Target, a bacterial Rieske 2Fe-2S domain-containing protein: MPEEYIEVCPTEEIPDGERAVFGILNRWVAIFNVGGQYYAIEDMCTHDGNILTEDRDGNPIPLQDETVIQCPRHGACFDITTGKFLSGPAGTVDVPFFGVRVQDNMIEVTLKPLNK

Starting design, a 93-residue minibinder: MKEKVFEALKKFGKVLAQSENALYLRLRKGKLKGELDIFYFKFDGKPMFLLLAWWLNPKGIGYRVFSDEFEAEESDKLIEQTEEVVKAFKALN

In silico complex, binder last:
């Protein structure tokens, strides 16, 4: 079955080097703009299920090397451009990685993860 | 303690839903809609609250504008911060 894309926001809402998090159909979807390319992952650390992209004070976590996010709780690292788990506590797995596209200056996402 | 905090927070919006460990409140100002989500959880055995705020577009997509965690012992700070978030929502055009 083809995956349906859901319209989220205009491209200008997420400038290069920034991200935003959206609640879509009961999922928390973080969308990153990296060099004009958009990537979407679930905003949930797969080690403990908590927020992945913001620290405990709600500040955005800077990306390491432009593509790596480190969970603030127990240090699990993920590649936001693929959803891949890179390093961290035992039992941690890839984060759900969603399809994203731009149509008529609108960012759209699918909610069925591409990496399952 | 958790129930007492949830009851205190209900004054900030219309209850959309409540479960054992979550409270969901609607904010409304004319056509503008927002949502507050308050979760209770434990981190390394310590009881915690997570406060989230979302501004909703007309299709119901929420843009997250706030997140913060509070130890359950800091419930006064949670209530204060919730009030500030509601105030920011009420200030939108």
């Amino acid at each position: 079955m083809p995956e349906e894309y859901i319209e989220v926001c205009p491209t200008e809402e997420i400038p290069d080097g920034e991200r935003a998090v959206f609640g879509i159909l009961n999922r928390w979807v973080a969308i990153f703009n990296v060099g004009g390319q958009y990537y979407a992952i679930e905003d949930m650390c797969t080690h403990d299920g908590n927020i992945l992209t913001e620290d405990r004070d709600g500040n955005p976590i800077p990306l390491q090397d432009e593509t790596v996010i480190q969970c603030p709780r127990h240090g699990a690292c993920f590649d936001i451009t693929t959803g891949k788990f890179l390093s961290g506590p035992a039992g941690t797995v890839d984060v759900p990685f969603f399809g994203v596209r731009v149509q008529d200056n609108m960012i759209e996402v699918t909610l069925k993860p591409l990496n399952k | 303690m958790k129930e007492k905090v949830f009851e205190a927070l209900k004054k900030f919006g219309k209850v959309l839903a409540q479960s054992e460990n979550a409270l969901y409140l609607r904010l409304r100002k004319g056509k503008l809609k927002g949502e507050l989500d308050i979760f209770y959880f434990k981190f390394d055995g310590k009881p915690m609250f997570l406060l989230l705020a979302w501004w909703l577009n007309p299709k119901g997509i929420g843009y997250r504008v706030f997140s913060d965690e509070f130890e359950a012992e800091e419930s006064d700070k949670l209530i204060e911060q919730t009030e500030e978030v509601v105030k920011a929502f009420k200030a939108l055009n």

The site centres on the target strand carrying Val21, Phe22 and Gly23, which pairs with binder strand 5 through backbone hydrogen bonds. Binder strands 3 and 4 cover target Trp28 and Ile51, and target loops add a polar surface that includes Asp43, Glu54, Arg56, Asp57, Arg73 and His74. All structures and binding effects are computed, and none is measured experimentally. Each mutation is made in the binder and compared with the baseline, the best design so far, which is initially the starting design.

The first mutant, p.Phe41Ala, removes a strand 3 ring that only grazes target Asn50. Predicted binding is far weaker, and the binder cannot be placed with confidence. So slight a contact does not explain the loss; the ring may instead support the binder's own fold.

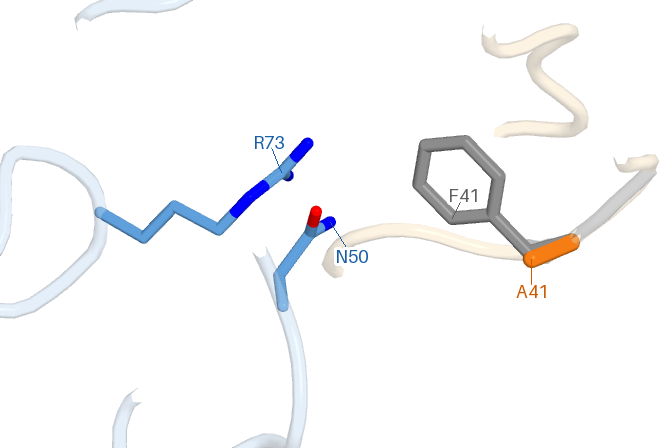
p.Phe41Ala overlaid on the baseline pose, with the old side chain gray, the new one orange, and target Asn50 and Arg73 blue. In every panel, a dashed line is a polar contact in that particular model; the discussion ignores those that don't recur across predictions.

On strand 5, p.Gly60Thr adds a side chain where glycine makes marginal contact with target Gly23. The mutant comes out far behind in the prediction, with no reliable pose. The backbone here may need a conformation that threonine adopts poorly.

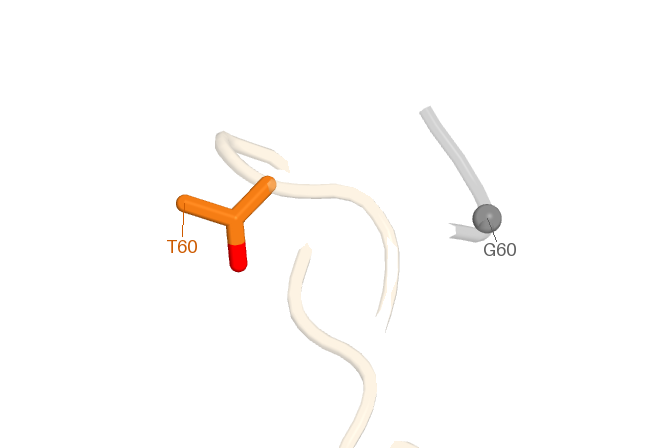
p.Gly60Thr overlaid on the baseline pose, with no target residue near enough to draw.

Binder Phe43 lies against target Arg56, Arg73 and His74, and p.Phe43Thr exchanges it for a small polar residue. The modelled interaction gets much weaker, and the pose becomes uncertain. A broad ring probably fits these flat side-chain groups in a way that threonine cannot.

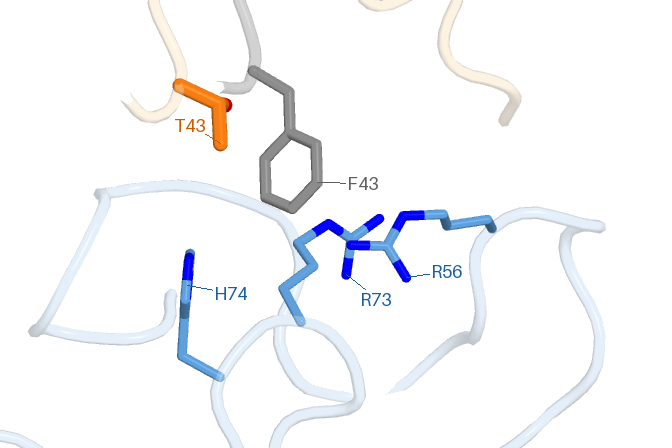
p.Phe43Thr with target Arg56, Arg73 and His74.

The mutation p.Phe39Leu replaces a strand 3 ring resting on target Trp28. It is predicted to be tolerated, without displacing the baseline. Leucine still meets Trp28 while other contacts rearrange, suggesting that aromaticity is dispensable here.

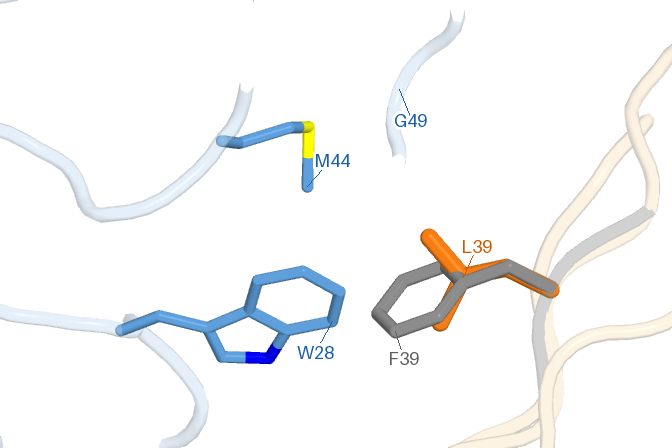
p.Phe39Leu with target Trp28, Met44 and Gly49, the baseline binder overlaid on the new pose.

In strand 4, p.Trp54Val shrinks a residue that spans target Val21, Phe22, Gly23 and Trp28. This mutant is a poorer predicted binder and has no dependable pose. Valine is presumably too small to cover the same patch.

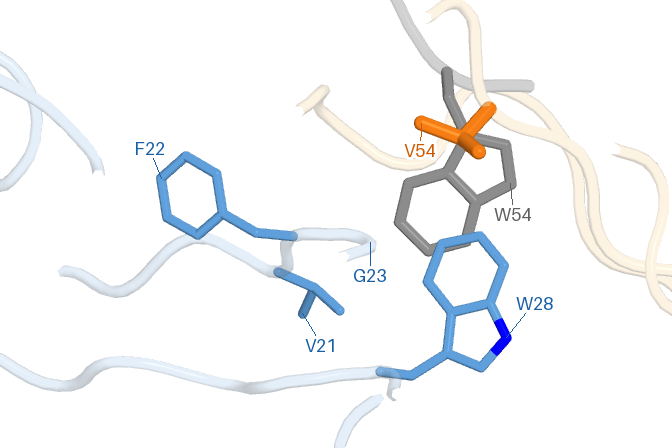
p.Trp54Val with target Val21, Phe22, Gly23 and Trp28.

Binder Gly62 shares a backbone hydrogen bond with target Gly23, and p.Gly62Thr gives it a branched, polar side chain. Predicted binding is much weaker, with no confident placement. Branching or a hydroxyl close to the backbone may disturb strand pairing in this design.

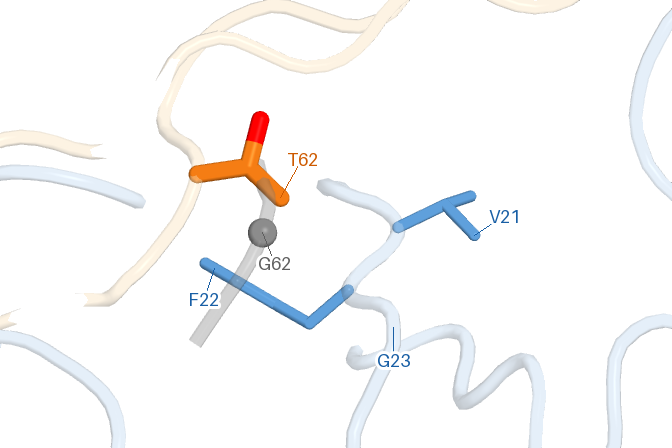
p.Gly62Thr overlaid on the baseline pose, with target Val21, Phe22 and Gly23.

The loop mutation p.Asp44Asn neutralises a residue that just brushes target His74. It is predicted to be severely damaging, leaving the binder's position unresolved. The charge may matter, but the sparse contact does not account for so large an effect.

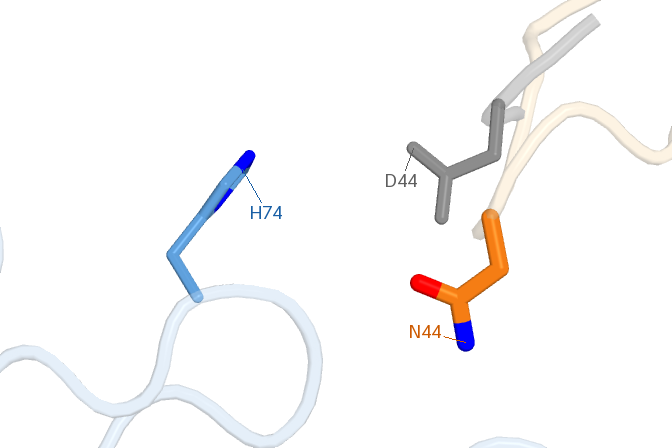
p.Asp44Asn beside target His74.

With p.Phe39Trp, the ring that meets target Trp28 is enlarged. The mutant falls far behind in the prediction and yields no trustworthy complex. Since leucine is accepted, the space seems to suit a moderately sized hydrophobic group, with tryptophan too bulky.

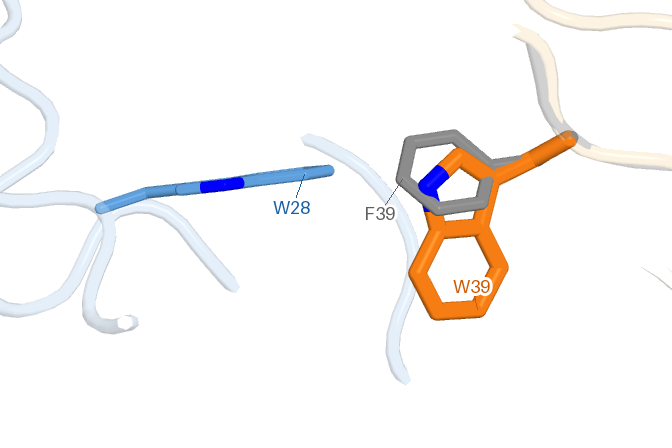
p.Phe39Trp overlaid on the baseline pose, with target Trp28.

On strand 5, p.Tyr63Arg puts a positive charge in place of a ring lying on target Ala20 and Phe22. Predicted binding is far stronger, and this mutant becomes the baseline. Arginine keeps both contacts, forms a salt bridge with target Glu13 and hydrogen-bonds to that residue's backbone. Its long stem probably stands in for the ring while its charged tip provides an extra anchor.

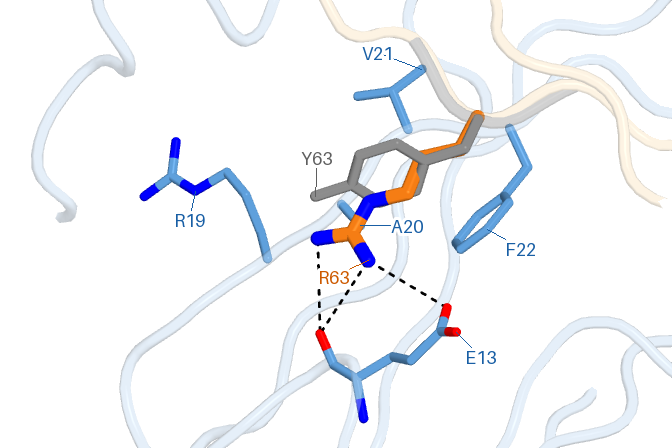
p.Tyr63Arg with target Glu13, Ala20 and Phe22.

Binder Arg64 pairs with the backbone of target Val21, contacts Val21 and Ile51, and forms salt bridges with target Asp43 and Glu54. With p.Arg64Lys, the modelled interaction gets weaker. Both salt bridges survive, but the Ile51 contact goes, as does the backbone bond from binder Glu69 to target Arg56. Charge alone appears insufficient without arginine's reach and shape.

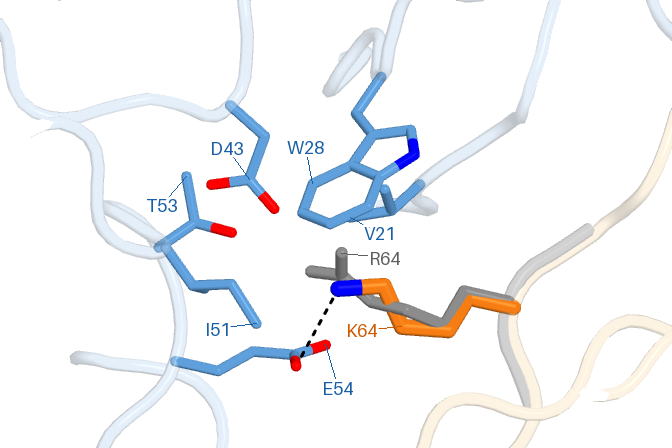
p.Arg64Lys with target Val21, Asp43, Ile51 and Glu54.

The strand 4 mutation p.Leu50Lys introduces charge at a position touching target Ile51. Predicted binding is essentially unchanged, and leucine stays. Lysine's hydrocarbon stem seems to preserve the contact, although its charge sits near the similarly charged target Arg73.

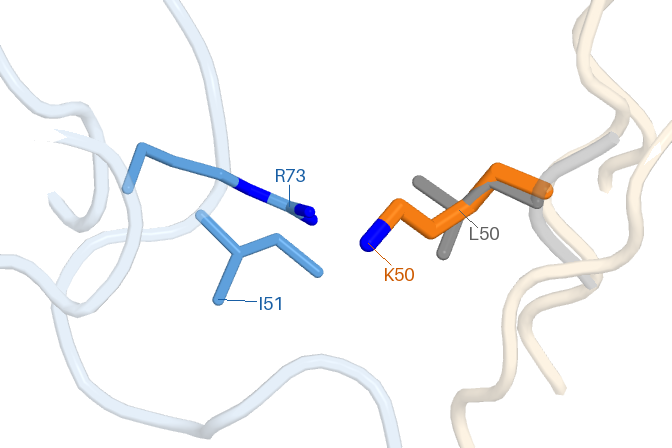
p.Leu50Lys with target Ile51 and Arg73.

In p.Ser67Asn, an amide replaces a serine that hydrogen-bonds to target Glu54. The mutant comes out level in the prediction and is not retained. Asparagine keeps that bond and adds packing and a backbone hydrogen bond with target Gly58, apparently for little net benefit.

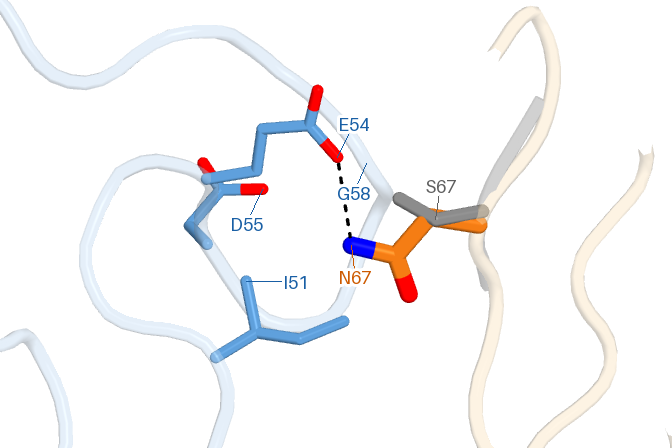
p.Ser67Asn with target Glu54 and Gly58.

Binder Lys59 reaches from a loop to form a salt bridge with target Glu7. The mutation p.Lys59Arg is predicted to be tolerated, leaving the baseline in place. Arginine maintains the bridge and also lies against Glu7, so either positive residue seems adequate.

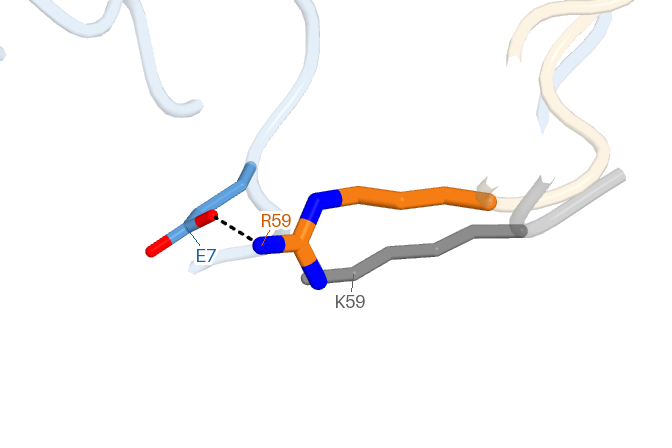
p.Lys59Arg beside target Glu7.

The mutation p.Asp68Arg reverses the charge of a strand 5 residue that sits against another acid, target Asp57. It is predicted to be advantageous and joins p.Tyr63Arg in the baseline. Arginine only skims target Arg56 and Asp57, while binder Ser67 gains a backbone hydrogen bond to target Gly58. Relief of repulsion is a likelier cause than any contact made by the new side chain.

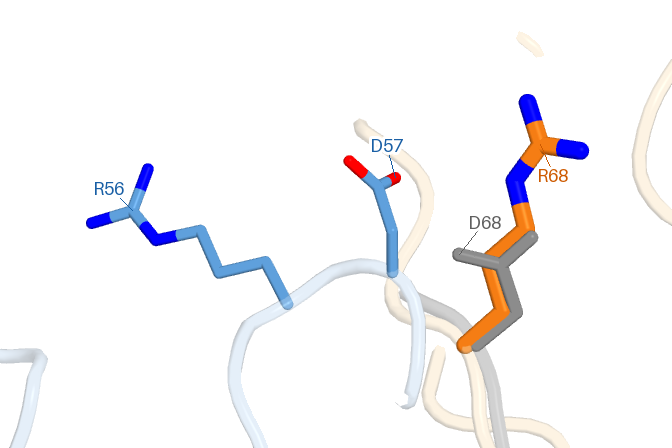
p.Asp68Arg with target Arg56 and Asp57.

Next, p.Gly62Phe places a large ring on the residue paired with target Gly23. The modelled interaction is about as strong as before, and glycine is kept. The backbone bond persists, and nearby binder residues pick up contacts with target Val8, Ile24 and Met106. Bulk alone therefore seems not to explain the threonine result, although that mutant has a different baseline.

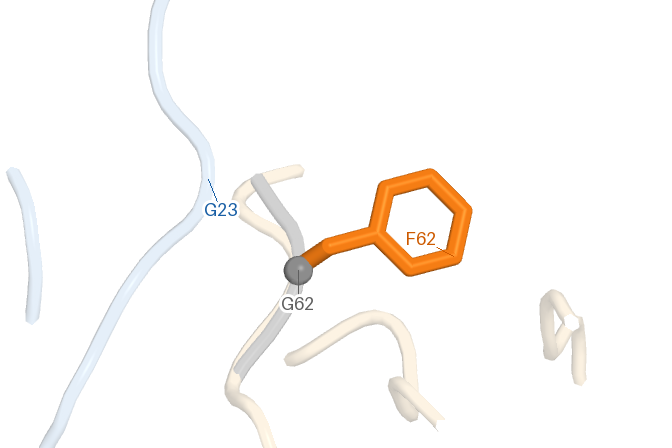
p.Gly62Phe beside target Gly23.

Binder Glu69 rests on target Arg56, bonds to its backbone and forms salt bridges with it and target Arg73. Removing the charge through p.Glu69Met leaves predicted binding much the same, so the baseline stands. Methionine keeps the backbone bond and contacts target Ile51 and Arg56, while binder Arg64 loses the former and binder Phe43 the latter. Nonpolar contact may offset the missing salt bridges.

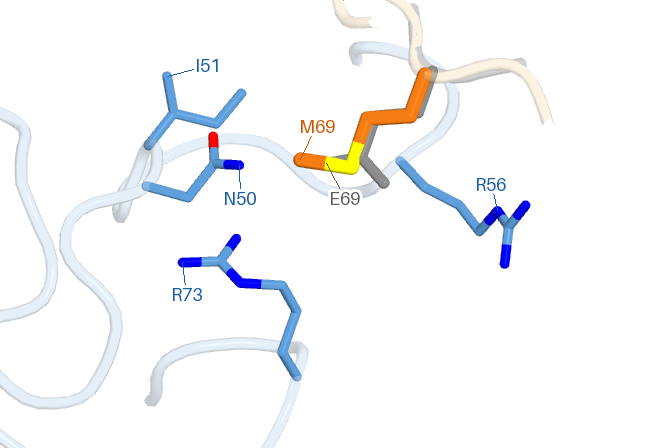
p.Glu69Met with target Ile51, Arg56 and Arg73.

In p.Arg64Asn, a short neutral residue replaces the arginine that engages target Val21, Asp43, Ile51 and Glu54. The result is a poorer predicted binder. Only the Val21 interactions remain, consistent with a need for both length and charge.

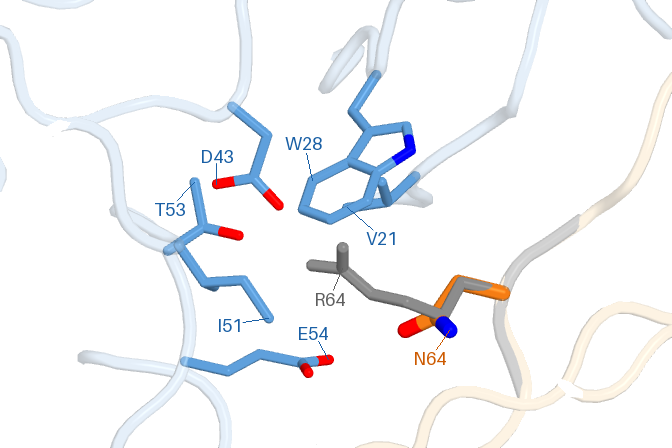
p.Arg64Asn with target Val21, Asp43, Ile51 and Glu54.

The mutation p.Arg68Lys swaps one positive residue for another at the fringe of target Arg56 and Asp57. Neither design comes out clearly ahead in the prediction, and arginine remains. Lysine forms a salt bridge with Asp57, and the lack of further gain suggests that removing the binder's acid matters most.

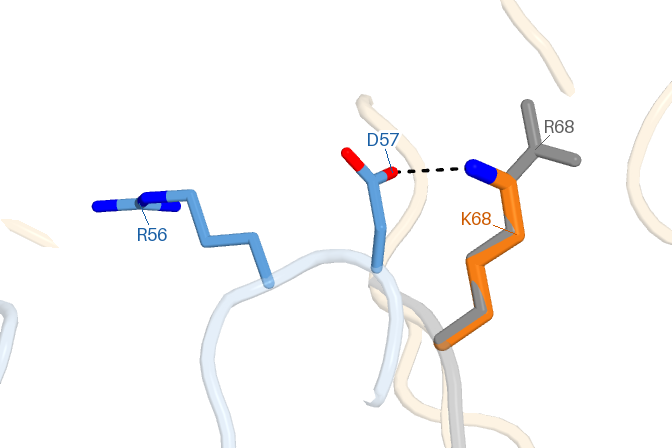
p.Arg68Lys with target Arg56 and Asp57.

With p.Gly62Ala, a methyl group is added opposite target Gly23. The mutation is predicted to be tolerated but is not carried forward. The backbone hydrogen bond is intact, as with phenylalanine, and is probably this position's main contribution.

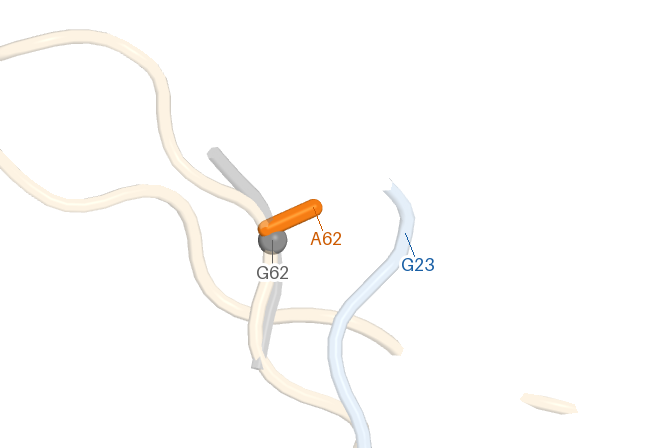
p.Gly62Ala beside target Gly23.

The best design carries p.Tyr63Arg and p.Asp68Arg, has a confidently modelled interface and is a far better predicted binder than the starting design: MKEKVFEALKKFGKVLAQSENALYLRLRKGKLKGELDIFYFKFDGKPMFLLLAWWLNPKGIGRRVFSREFEAEESDKLIEQTEEVVKAFKALN

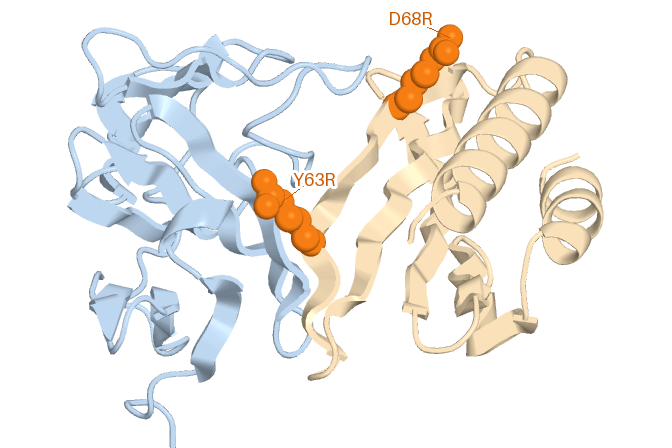
The final complex, with the target pale blue, the binder pale orange and the side chains that differ from the start as orange spheres.

Against this target, the predictions favor a binder strand that pairs with target Gly23 and Val21 through positions 62 and 64 and offers positive charge to the surrounding acids. Arginine at 63 combines packing with a reach to target Glu13. At 64, arginine bridges target Asp43 and Glu54 while touching Ile51, and is preferred over lysine or asparagine. Position 68, beside target Asp57, favors arginine or lysine over aspartate, and either positive residue serves at 59.

For packing, the predictions favor large aromatics at binder positions 43 and 54, and phenylalanine or leucine at 39 against target Trp28. Binder positions 50, 67 and 69 accept the alternatives tried, and 62 accepts alanine or phenylalanine in the best design. Judged on the starting design, the changes to avoid are tryptophan at 39, threonine at 60 or 62, smaller residues at 43 or 54, and loss of binder Phe41 or Asp44, which appear to matter despite little initial contact with the target.